# Recognition of the UPF0102 protein DDW65_07900 by a nanobody

The target is the UPF0102 protein DDW65_07900 from a Bacillota bacterium.

Target sequence: MNLSKNIKMNSLSNKKDLGDWGENIAAEFLKKQGYLVIDRKFSCPYGEIDLIAREGPIWCFVEVKTRNSSSFGYGYQGVTRLKQKHIIKVAQYYLNQAALYDAPARFDIVSIDLVSTADYKISLIRNAFYMS

Starting nanobody, numbered sequentially along the chain: QVQLQESGGGLVQAGGSLRLSCAASGTTDSILAMGWYRQAPGKEREFVAAIYAGGITTYADSVKGRFTISRDNAKNTVYLQMNSLKPEDTAVYYCAVLLYNDRTLRLRTYWGQGTQVTVSS

Predicted structure:
């Protein structure tokens, strides 16, 4: 069975469904890496964050990138500086709303990249960018 | 190689119920998700339902409220309870299992051979 046909089934291949699939997979992957997944799809006026988790005492704000093609380059380069600034504002909003004023925080990326038919590579990039 | 053993298909009248089962064996890789897809004659295979290792479930809009997916983690078995069946549910139903290999960091989907569900009007 061709994975691209199955992943491109319209329930999984449109942008919303592919993103939802990626976020669910990333959440399970993070749990296996020792994270505690706290929240999903948190939204506020500044934007949204895909996953919020803890690794020990650290609050991790996680962006999930799912790519069906390797033609766009390598690594986590798909998170623009503008997107990074929005994610930082959302994280600050979340921490303030939860009264976590001094909590250590970090920004992570989970990347899910199509390698070949039915085969993906999943990567965790800790500390992908910083508050500034 | 992982082996998927599907059962529970058959012929049923509209309004009736069926329960599909799929047992996964022959792997030490982590099962991150299990689910069901279906394919009617002349149509593309479409998503039906999935259950993730942590218990989160997802459903296609066409089956919400009628189908329930569940999993027995000890047996690596996924179930699809199909209630209020309609003629448009007639299809071959395929079990799908998403495996994660922590040595290679690879995710791969494996498919069952399919089981026929026929809903007569």
């Amino acid at each position: 069975m061709n994975l691209s046909k199955n992943i491109k089934m319209n329930s999984l291949s449109n942008k919303k469904d592919l993103g939802d699939w990626g976020e669910n997979i990333a959440a399970e992957f993070l749990k296996k890496q020792g994270y505690l997944v706290i929240d999903r799809k948190f939204s506020c006026p500044y934007g949204e964050i895909d996953l919020i988790a803890r690794e020990g005492p650290i609050w991790c704000f996680v962006e999930v990138k799912t790519r069906n093609s390797s033609s766009f380059g390598y690594g986590y380069q798909g998170v623009t500086r503008l997107k990074q600034k929005h994610i930082i504002k959302v994280a600050q909003y979340y921490l303030n709303q939860a009264a976590l004023y001094d909590a250590p925080a970090r920004f992570d990326i989970v990347s899910i990249d199509l390698v070949s038919t039915a085969d993906y590579k999943i990567s965790l990039i800790r500390n992908a960018f910083y508050m500034s | 190689q992982v082996q998927l053993q599907e059962s529970g298909g058959g012929l049923v009248q509209a309004g009736g119920s069926l329960r599909l089962s799929c047992a996964a064996s022959g792997t030490t890789d982590s099962i991150l998700a299990m689910g069901w897809y279906r394919q009617a004659p002349g149509k593309e295979r479409e998503f039906v339902a999935a259950i993730y290792a942590g218990g989160i479930t997802t459903y296609a809009d066409s089956v919400k409220g009628r189908f329930t997916i569940s999993r027995d983690n000890a047996k690596n078995t996924v179930y699809l309870q199909m209630n209020s069946l309609k003629p448009e549910d007639t299809a071959v139903y395929y079990c799908a299992v998403l495996l994660y290999n922590d040595r290679t960091l690879r995710l791969r989907t494996y498919w069952g051979q399919g089981t026929q569900v026929t809903v007569s009007s």

All structures and binding effects described here are computed, and none has been checked by experiment.

## The CDR2 and CDR3 contacts

The mutant Tyr52His scores far below the starting design, which remains the incumbent. Tyr52, in the binder's CDR2, rests against Asn24, Ile25 and Glu28 of a target helix. With histidine there, the nanobody cannot be placed reliably on the target. The smaller, more polar ring probably covers this stretch of helix less well.

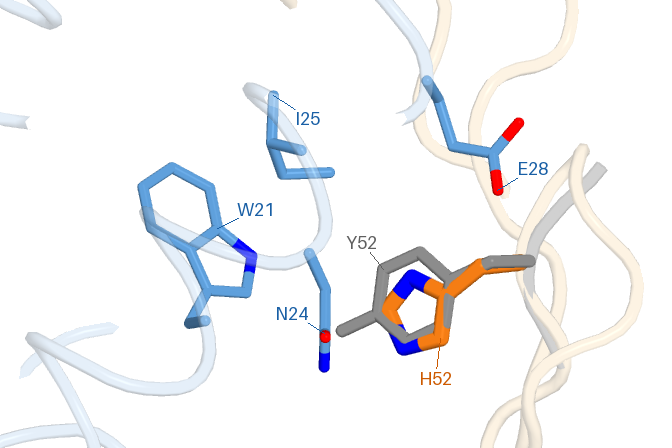
Tyr52His laid onto the incumbent's pose near target Asn24, Ile25 and Glu28, with the old side chain in gray, the new one in orange and target residues in blue. The close-ups each come from a single predicted structure, whose polar contacts are dashed; a bond that most other predictions lack is treated as absent in the text.

Gly54Asn + Thr104Glu + Leu107Ile comes out about level with the incumbent in the prediction and is not kept. In CDR2, Asn54 lies against target Glu28 and hydrogen-bonds to it, where glycine used its backbone, while binder Tyr52 loses touch with that glutamate. In CDR3, Thr104 has no lasting partner, and Glu104 only grazes target Lys121 despite their opposite charges. Ile107 preserves the main-chain hydrogen bond to target Tyr120 but has less side-chain contact than leucine. The even result could mean that each replacement is neutral or that their effects cancel.

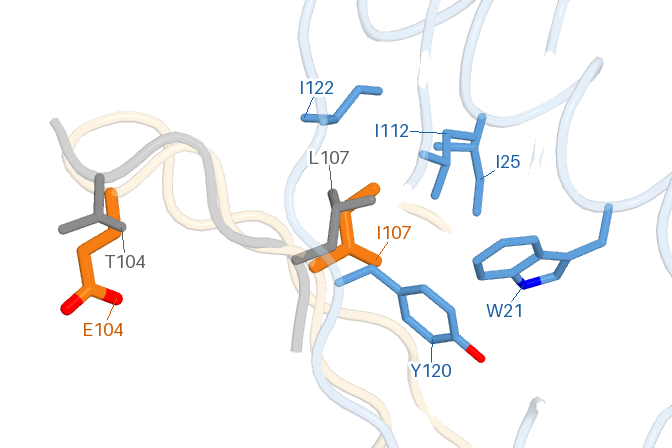
The Leu107Ile and Thr104Glu replacements, shown with target Trp21, Ile25, Tyr120 and Ile122.

Leu107Ile alone is a better predicted binder and becomes the incumbent. The side chain gives up target Ile25 and Tyr120 but still meets Ile122, and the backbone bond to Tyr120 survives. Elsewhere, binder Leu32, Leu98 and Arg108 gain contact with target Ile25, Trp21 and Asp119, respectively. Isoleucine branches closer to the backbone and may let these other residues settle against the target. The result also implies that Gly54Asn and Thr104Glu, taken together, offset this benefit in the previous mutant.

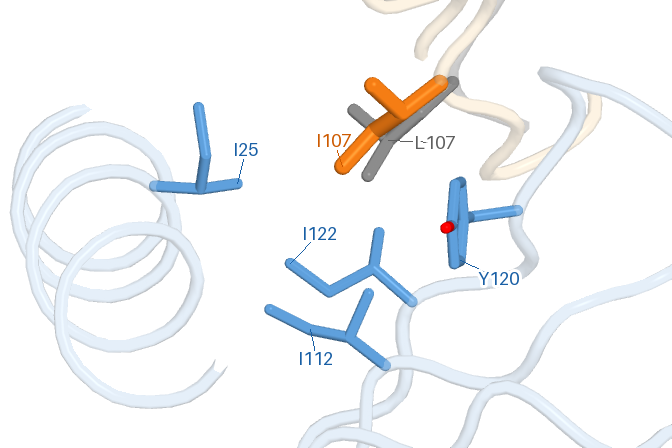
Leu107Ile beside target Ile25, Ile112, Tyr120 and Ile122.

## The side chains facing the target helix

Gly54Arg + Tyr110Leu is expected to be a much weaker binder than the incumbent. Gly54 donates a backbone hydrogen bond to target Glu28, whereas Tyr110 in CDR3 has no consistent target contact. The mutant yields no dependable model of the complex. Arginine might crowd the CDR2 turn, or Tyr110 might support the shape of CDR3, but the two effects cannot be separated.

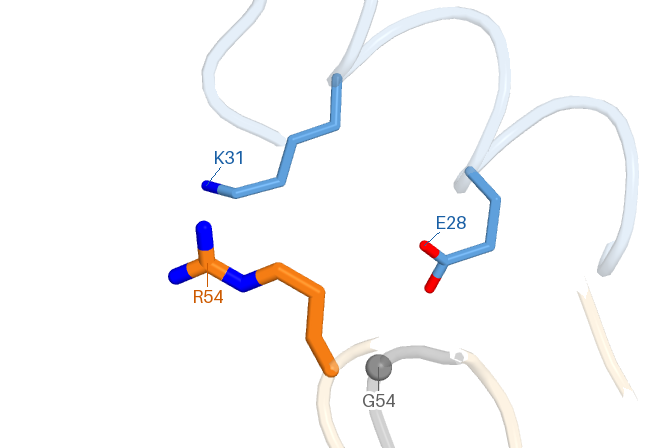
Gly54Arg beside target Glu28 and Lys31.

Tyr52His + Gly54Tyr + Thr104Tyr comes out far behind in the prediction. In the incumbent, Tyr52 hydrogen-bonds to target Asn24 as well as covering the helix, Gly54 bonds to target Glu28, and Thr104 has no regular partner. The mutant's placement is too uncertain to assign new contacts. Tyr52His was damaging alone and could account for the loss, so little can be learned about the added tyrosines.

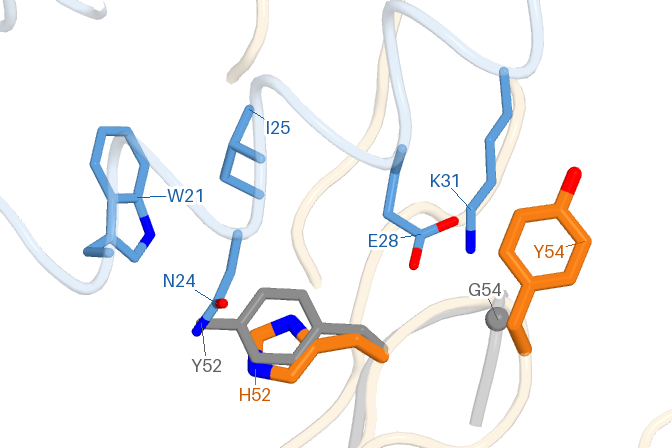
Gly54Tyr and Tyr52His laid onto the incumbent's pose, with target Asn24, Ile25, Glu28 and Lys31.

Tyr52Glu + Tyr110Ser is a far poorer predicted binder, with no well-defined binding mode. Glutamate removes the ring that covers target Asn24, Ile25 and Glu28, and would bring a negative charge close to Glu28. That is a plausible cause, although serine at binder position 110 may contribute indirectly.

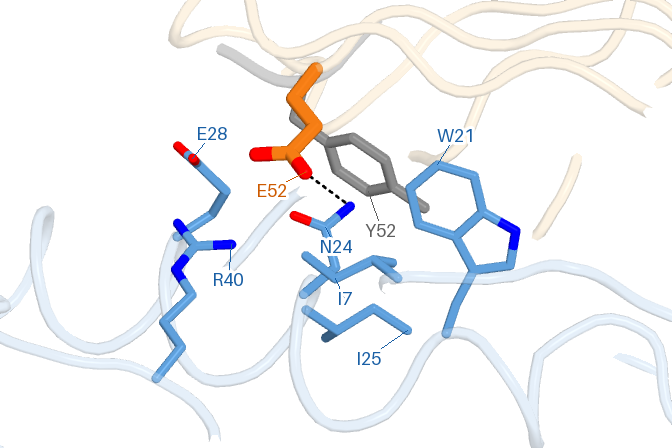
Tyr52Glu among target Trp21, Asn24, Ile25, Glu28 and Arg40.

The single replacement Tyr100Gly scores far below the incumbent. Tyr100 in CDR3 touches both Phe29 on the target helix and Ile122 on a target strand, and without it the model finds no convincing arrangement. Glycine strips away the surface that bridges these nonpolar residues and also makes the loop more flexible. Either effect could underlie the loss.

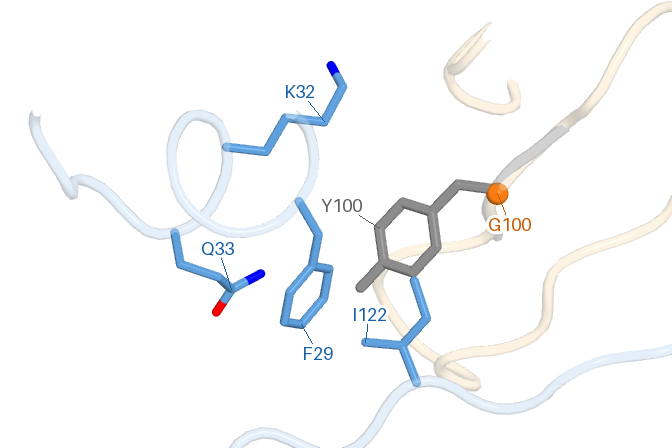
Tyr100Gly with target Phe29, Lys32, Gln33 and Ile122.

For Tyr52Arg + Tyr100Asp + Arg108His, the prediction is a much weaker binder whose contacts cannot be trusted. Charged groups take the place of the rings on target Ile25 and Phe29, and histidine replaces the CDR3 arginine that lies against target Asp119. Earlier results make the lost tyrosines the likeliest cause, and Arg108His cannot be judged in their company.

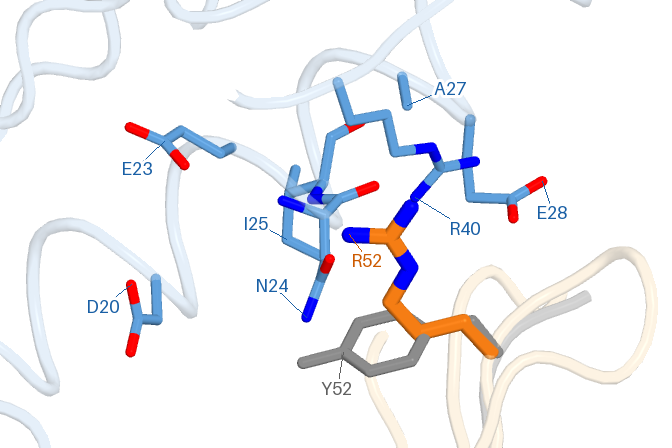
Tyr52Arg from the triple mutant, laid onto the incumbent's pose near target Asn24, Ile25, Glu28 and Arg40.

Tyr52Arg by itself also comes out far behind in the prediction, leaving the Leu107Ile design as the incumbent. Arginine could in principle pair with target Glu28, yet no credible complex emerges to replace tyrosine's contacts with Asn24, Ile25 and Glu28. Alongside the histidine and glutamate results, this suggests that the site favors a broad aromatic face over a charge of either sign.

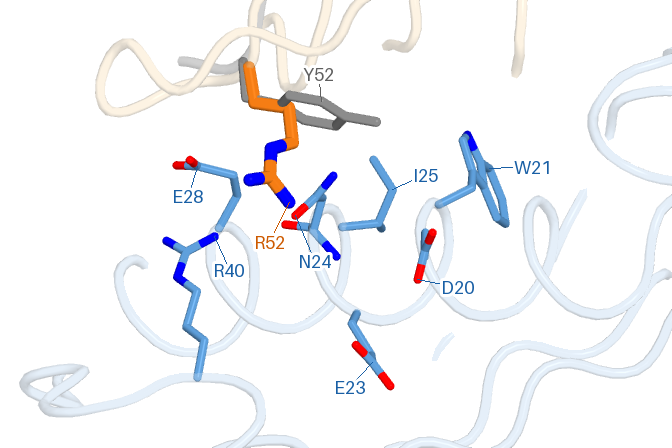
Tyr52Arg alone, laid onto the incumbent's pose near target Trp21, Asn24, Ile25 and Glu28.

## The surfaces around target Arg40 and Trp21

Ile56Leu scores above the incumbent and takes its place. This CDR2 side chain trades contact with target Arg40 for contact with Asn24 on the helix, and the nanobody shifts on the target. The two residues are isomers, so the gain presumably reflects shape, though it could arise from either the new contact or the overall movement.

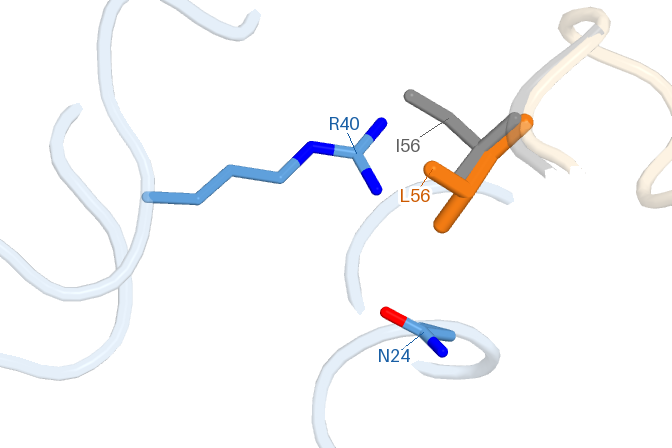
Ile56Leu with target Asn24 and Arg40.

Leu56Ile + Thr109Tyr is expected to be a stronger binder still, and both replacements are carried forward. Thr109 in CDR3 offers only a main-chain hydrogen bond to target Ala118. Tyr109 keeps that bond, lies against target Trp21, Ala118 and Tyr120, and hydrogen-bonds to Trp21. The nanobody moves again, bringing its framework Trp111 onto target Met9, while the restored Ile56 only brushes target Asn24 and Arg40.

Because position 56 has reverted, this design differs from the earlier Leu107Ile incumbent only at 109. Its advantage over that design therefore belongs to the tyrosine, probably because the ring reaches aromatic surface that threonine leaves uncovered.

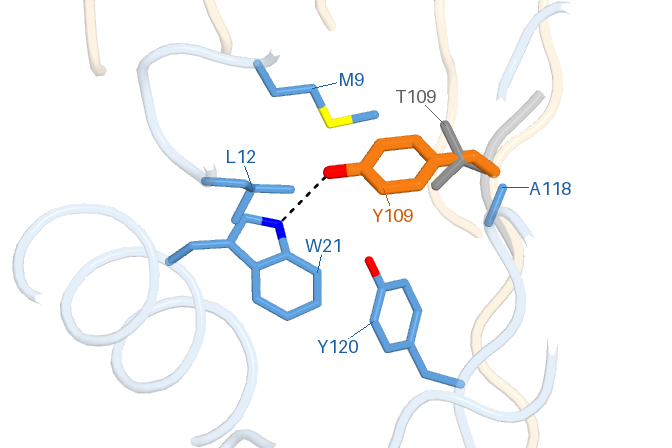
Thr109Tyr with target Met9, Trp21, Ala118 and Tyr120.

## CDR3 along the target strand

Tyr52Thr + Ile107Val + Arg108Tyr is a far poorer predicted binder and is set aside. It shortens the side chain that covers the target helix, trims the one that meets target Ile122, and removes a salt bridge that Arg108 now makes with target Asp119. No reliable geometry is available for the new residues. The outcome matches that of every other mutant lacking Tyr52, although the CDR3 replacements may share the blame.

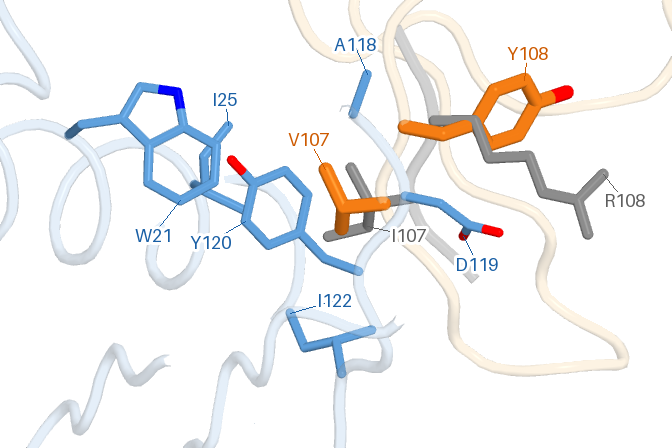
Ile107Val and Arg108Tyr laid onto the incumbent's pose, with target Ala118, Asp119, Tyr120 and Ile122.

Arg106Leu scores below the incumbent. Arg106 stretches along target Val115 and Lys121 and forms a salt bridge with Asp119, whereas leucine retains only the Lys121 contact. Binder Leu105 gains contact with that lysine, but Tyr109 loses its backbone bond to target Ala118 and its packing against Ala118 and Tyr120. The long, charged arginine thus appears to help hold this whole CDR3 segment in place, and it stays.

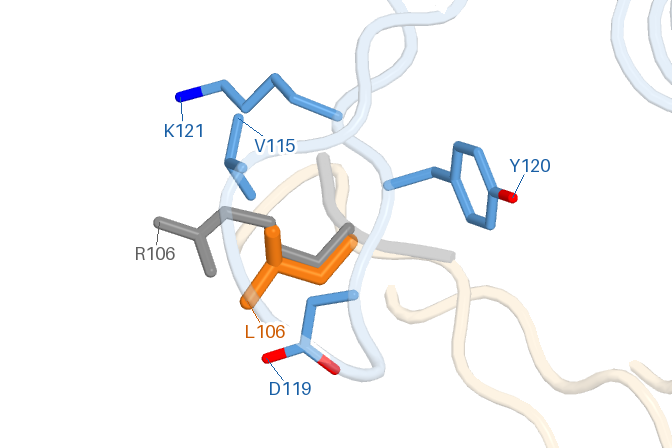
Arg106Leu with target Val115, Asp119, Tyr120 and Lys121.

Leu105Asn + Ile107Leu + Arg108His comes out ahead in the prediction and becomes the incumbent. Asn105 maintains the main-chain bond to target Ile122 and now also nestles against that residue. The restored Leu107 keeps its backbone bond and its contact with Ile122, and regains packing with target Tyr120. His108 gives up the salt bridge to target Asp119 but stays against it, while touching target Ala118 and hydrogen-bonding to its backbone. Elsewhere, binder Leu32 reaches target Glu28, and Tyr109 no longer leans on Ala118.

A closer fit along the strand may explain the gain, but no single replacement can claim it. Since isoleucine was earlier preferred at 107, leucine either suits these new neighbors or has its cost outweighed by them.

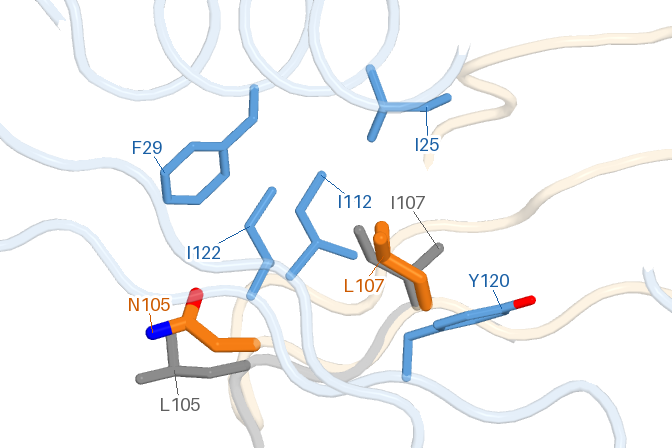
Ile107Leu and Leu105Asn with target Ile25, Phe29, Tyr120 and Ile122.

Arg106Asp is expected to be a weaker binder and is not adopted. Aspartate forms a salt bridge with target Lys121, but forfeits arginine's bridge to Asp119 and its packing along Val115 and Lys121. Binder His108 switches its hydrogen bond from the backbone of target Ala118 to Asp119, and framework Arg45 loses contact with target Ile7. One ion pair does not seem to substitute for another when the surrounding packing is lost.

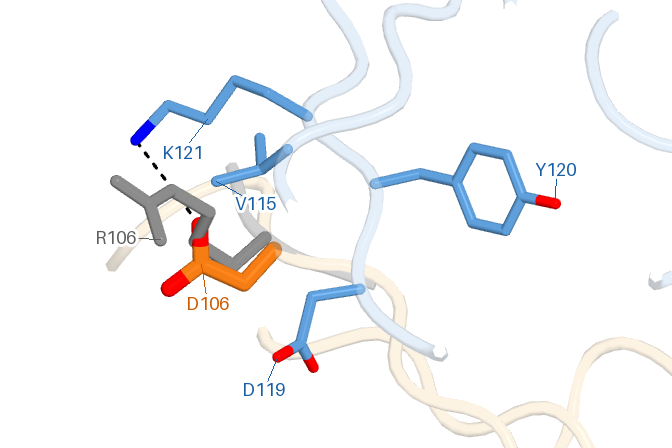
Arg106Asp with target Val115, Asp119, Tyr120 and Lys121.

## The CDR2 turn at target Glu28

Gly54His is a poorer predicted binder, so the incumbent stands. Histidine preserves glycine's backbone bond to target Glu28, adds hydrogen bonds to Glu28 and Arg40, and presses against both residues and Lys31. Binder Ala53 also gains a backbone bond to Glu28. These richer contacts do not explain the decline. Strain in the turn or the cost of burying polar groups is a possible reason, consistent with the lack of improvement in any mutant that replaces Gly54.

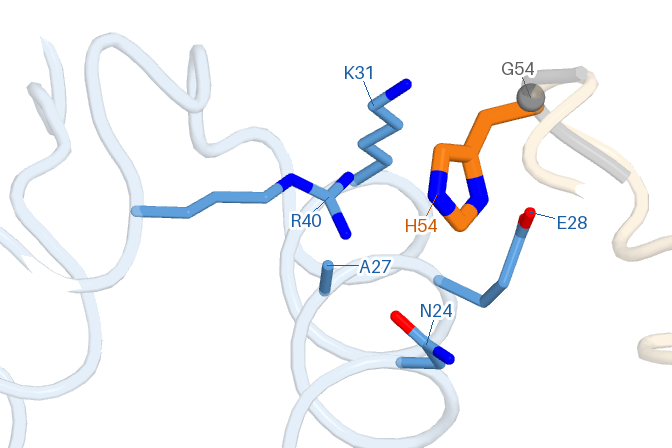
Gly54His with target Asn24, Glu28, Lys31 and Arg40.

## The interface as a whole

The best design overall is Leu105Asn + Arg108His + Thr109Tyr, with positions 56 and 107 back at their original residues. It scores far above the starting nanobody, and its interface is modeled with confidence.

Final sequence: QVQLQESGGGLVQAGGSLRLSCAASGTTDSILAMGWYRQAPGKEREFVAAIYAGGITTYADSVKGRFTISRDNAKNTVYLQMNSLKPEDTAVYYCAVLLYNDRTNRLHYYWGQGTQVTVSS

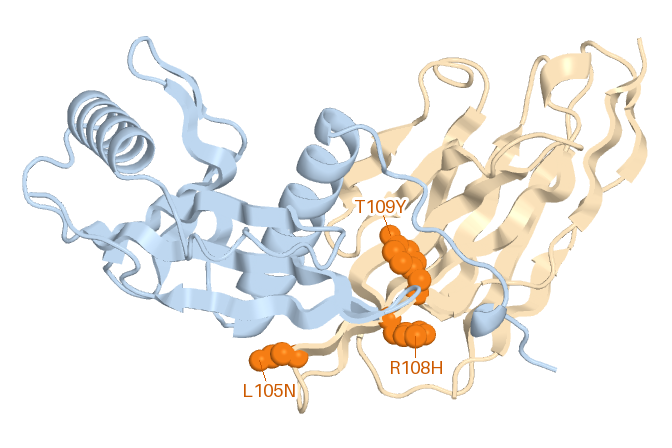
The whole final complex, with the target in pale blue, the binder in pale orange and the side chains that differ from the start as orange spheres.

The predictions favor a binder that covers the target helix with aromatic rings while pairing its CDR3 backbone with target Ala118, Tyr120 and Ile122. Tyrosine is preferred at binder position 52 over target Asn24, Ile25 and Glu28, at 100 across target Phe29 and Ile122, and at 109 against target Trp21 and Tyr120. Position 106 does best with arginine, which combines extended packing with a salt bridge to target Asp119. Positions 56 and 107 accept leucine or isoleucine, while the polar Asn105 and His108 are supported only as a set with Leu107.

The same predictions argue against smaller or charged residues in place of Tyr52 or Tyr100, against a shorter nonpolar or acidic side chain at 106, and against bulk at Gly54, even when it brings additional hydrogen bonds.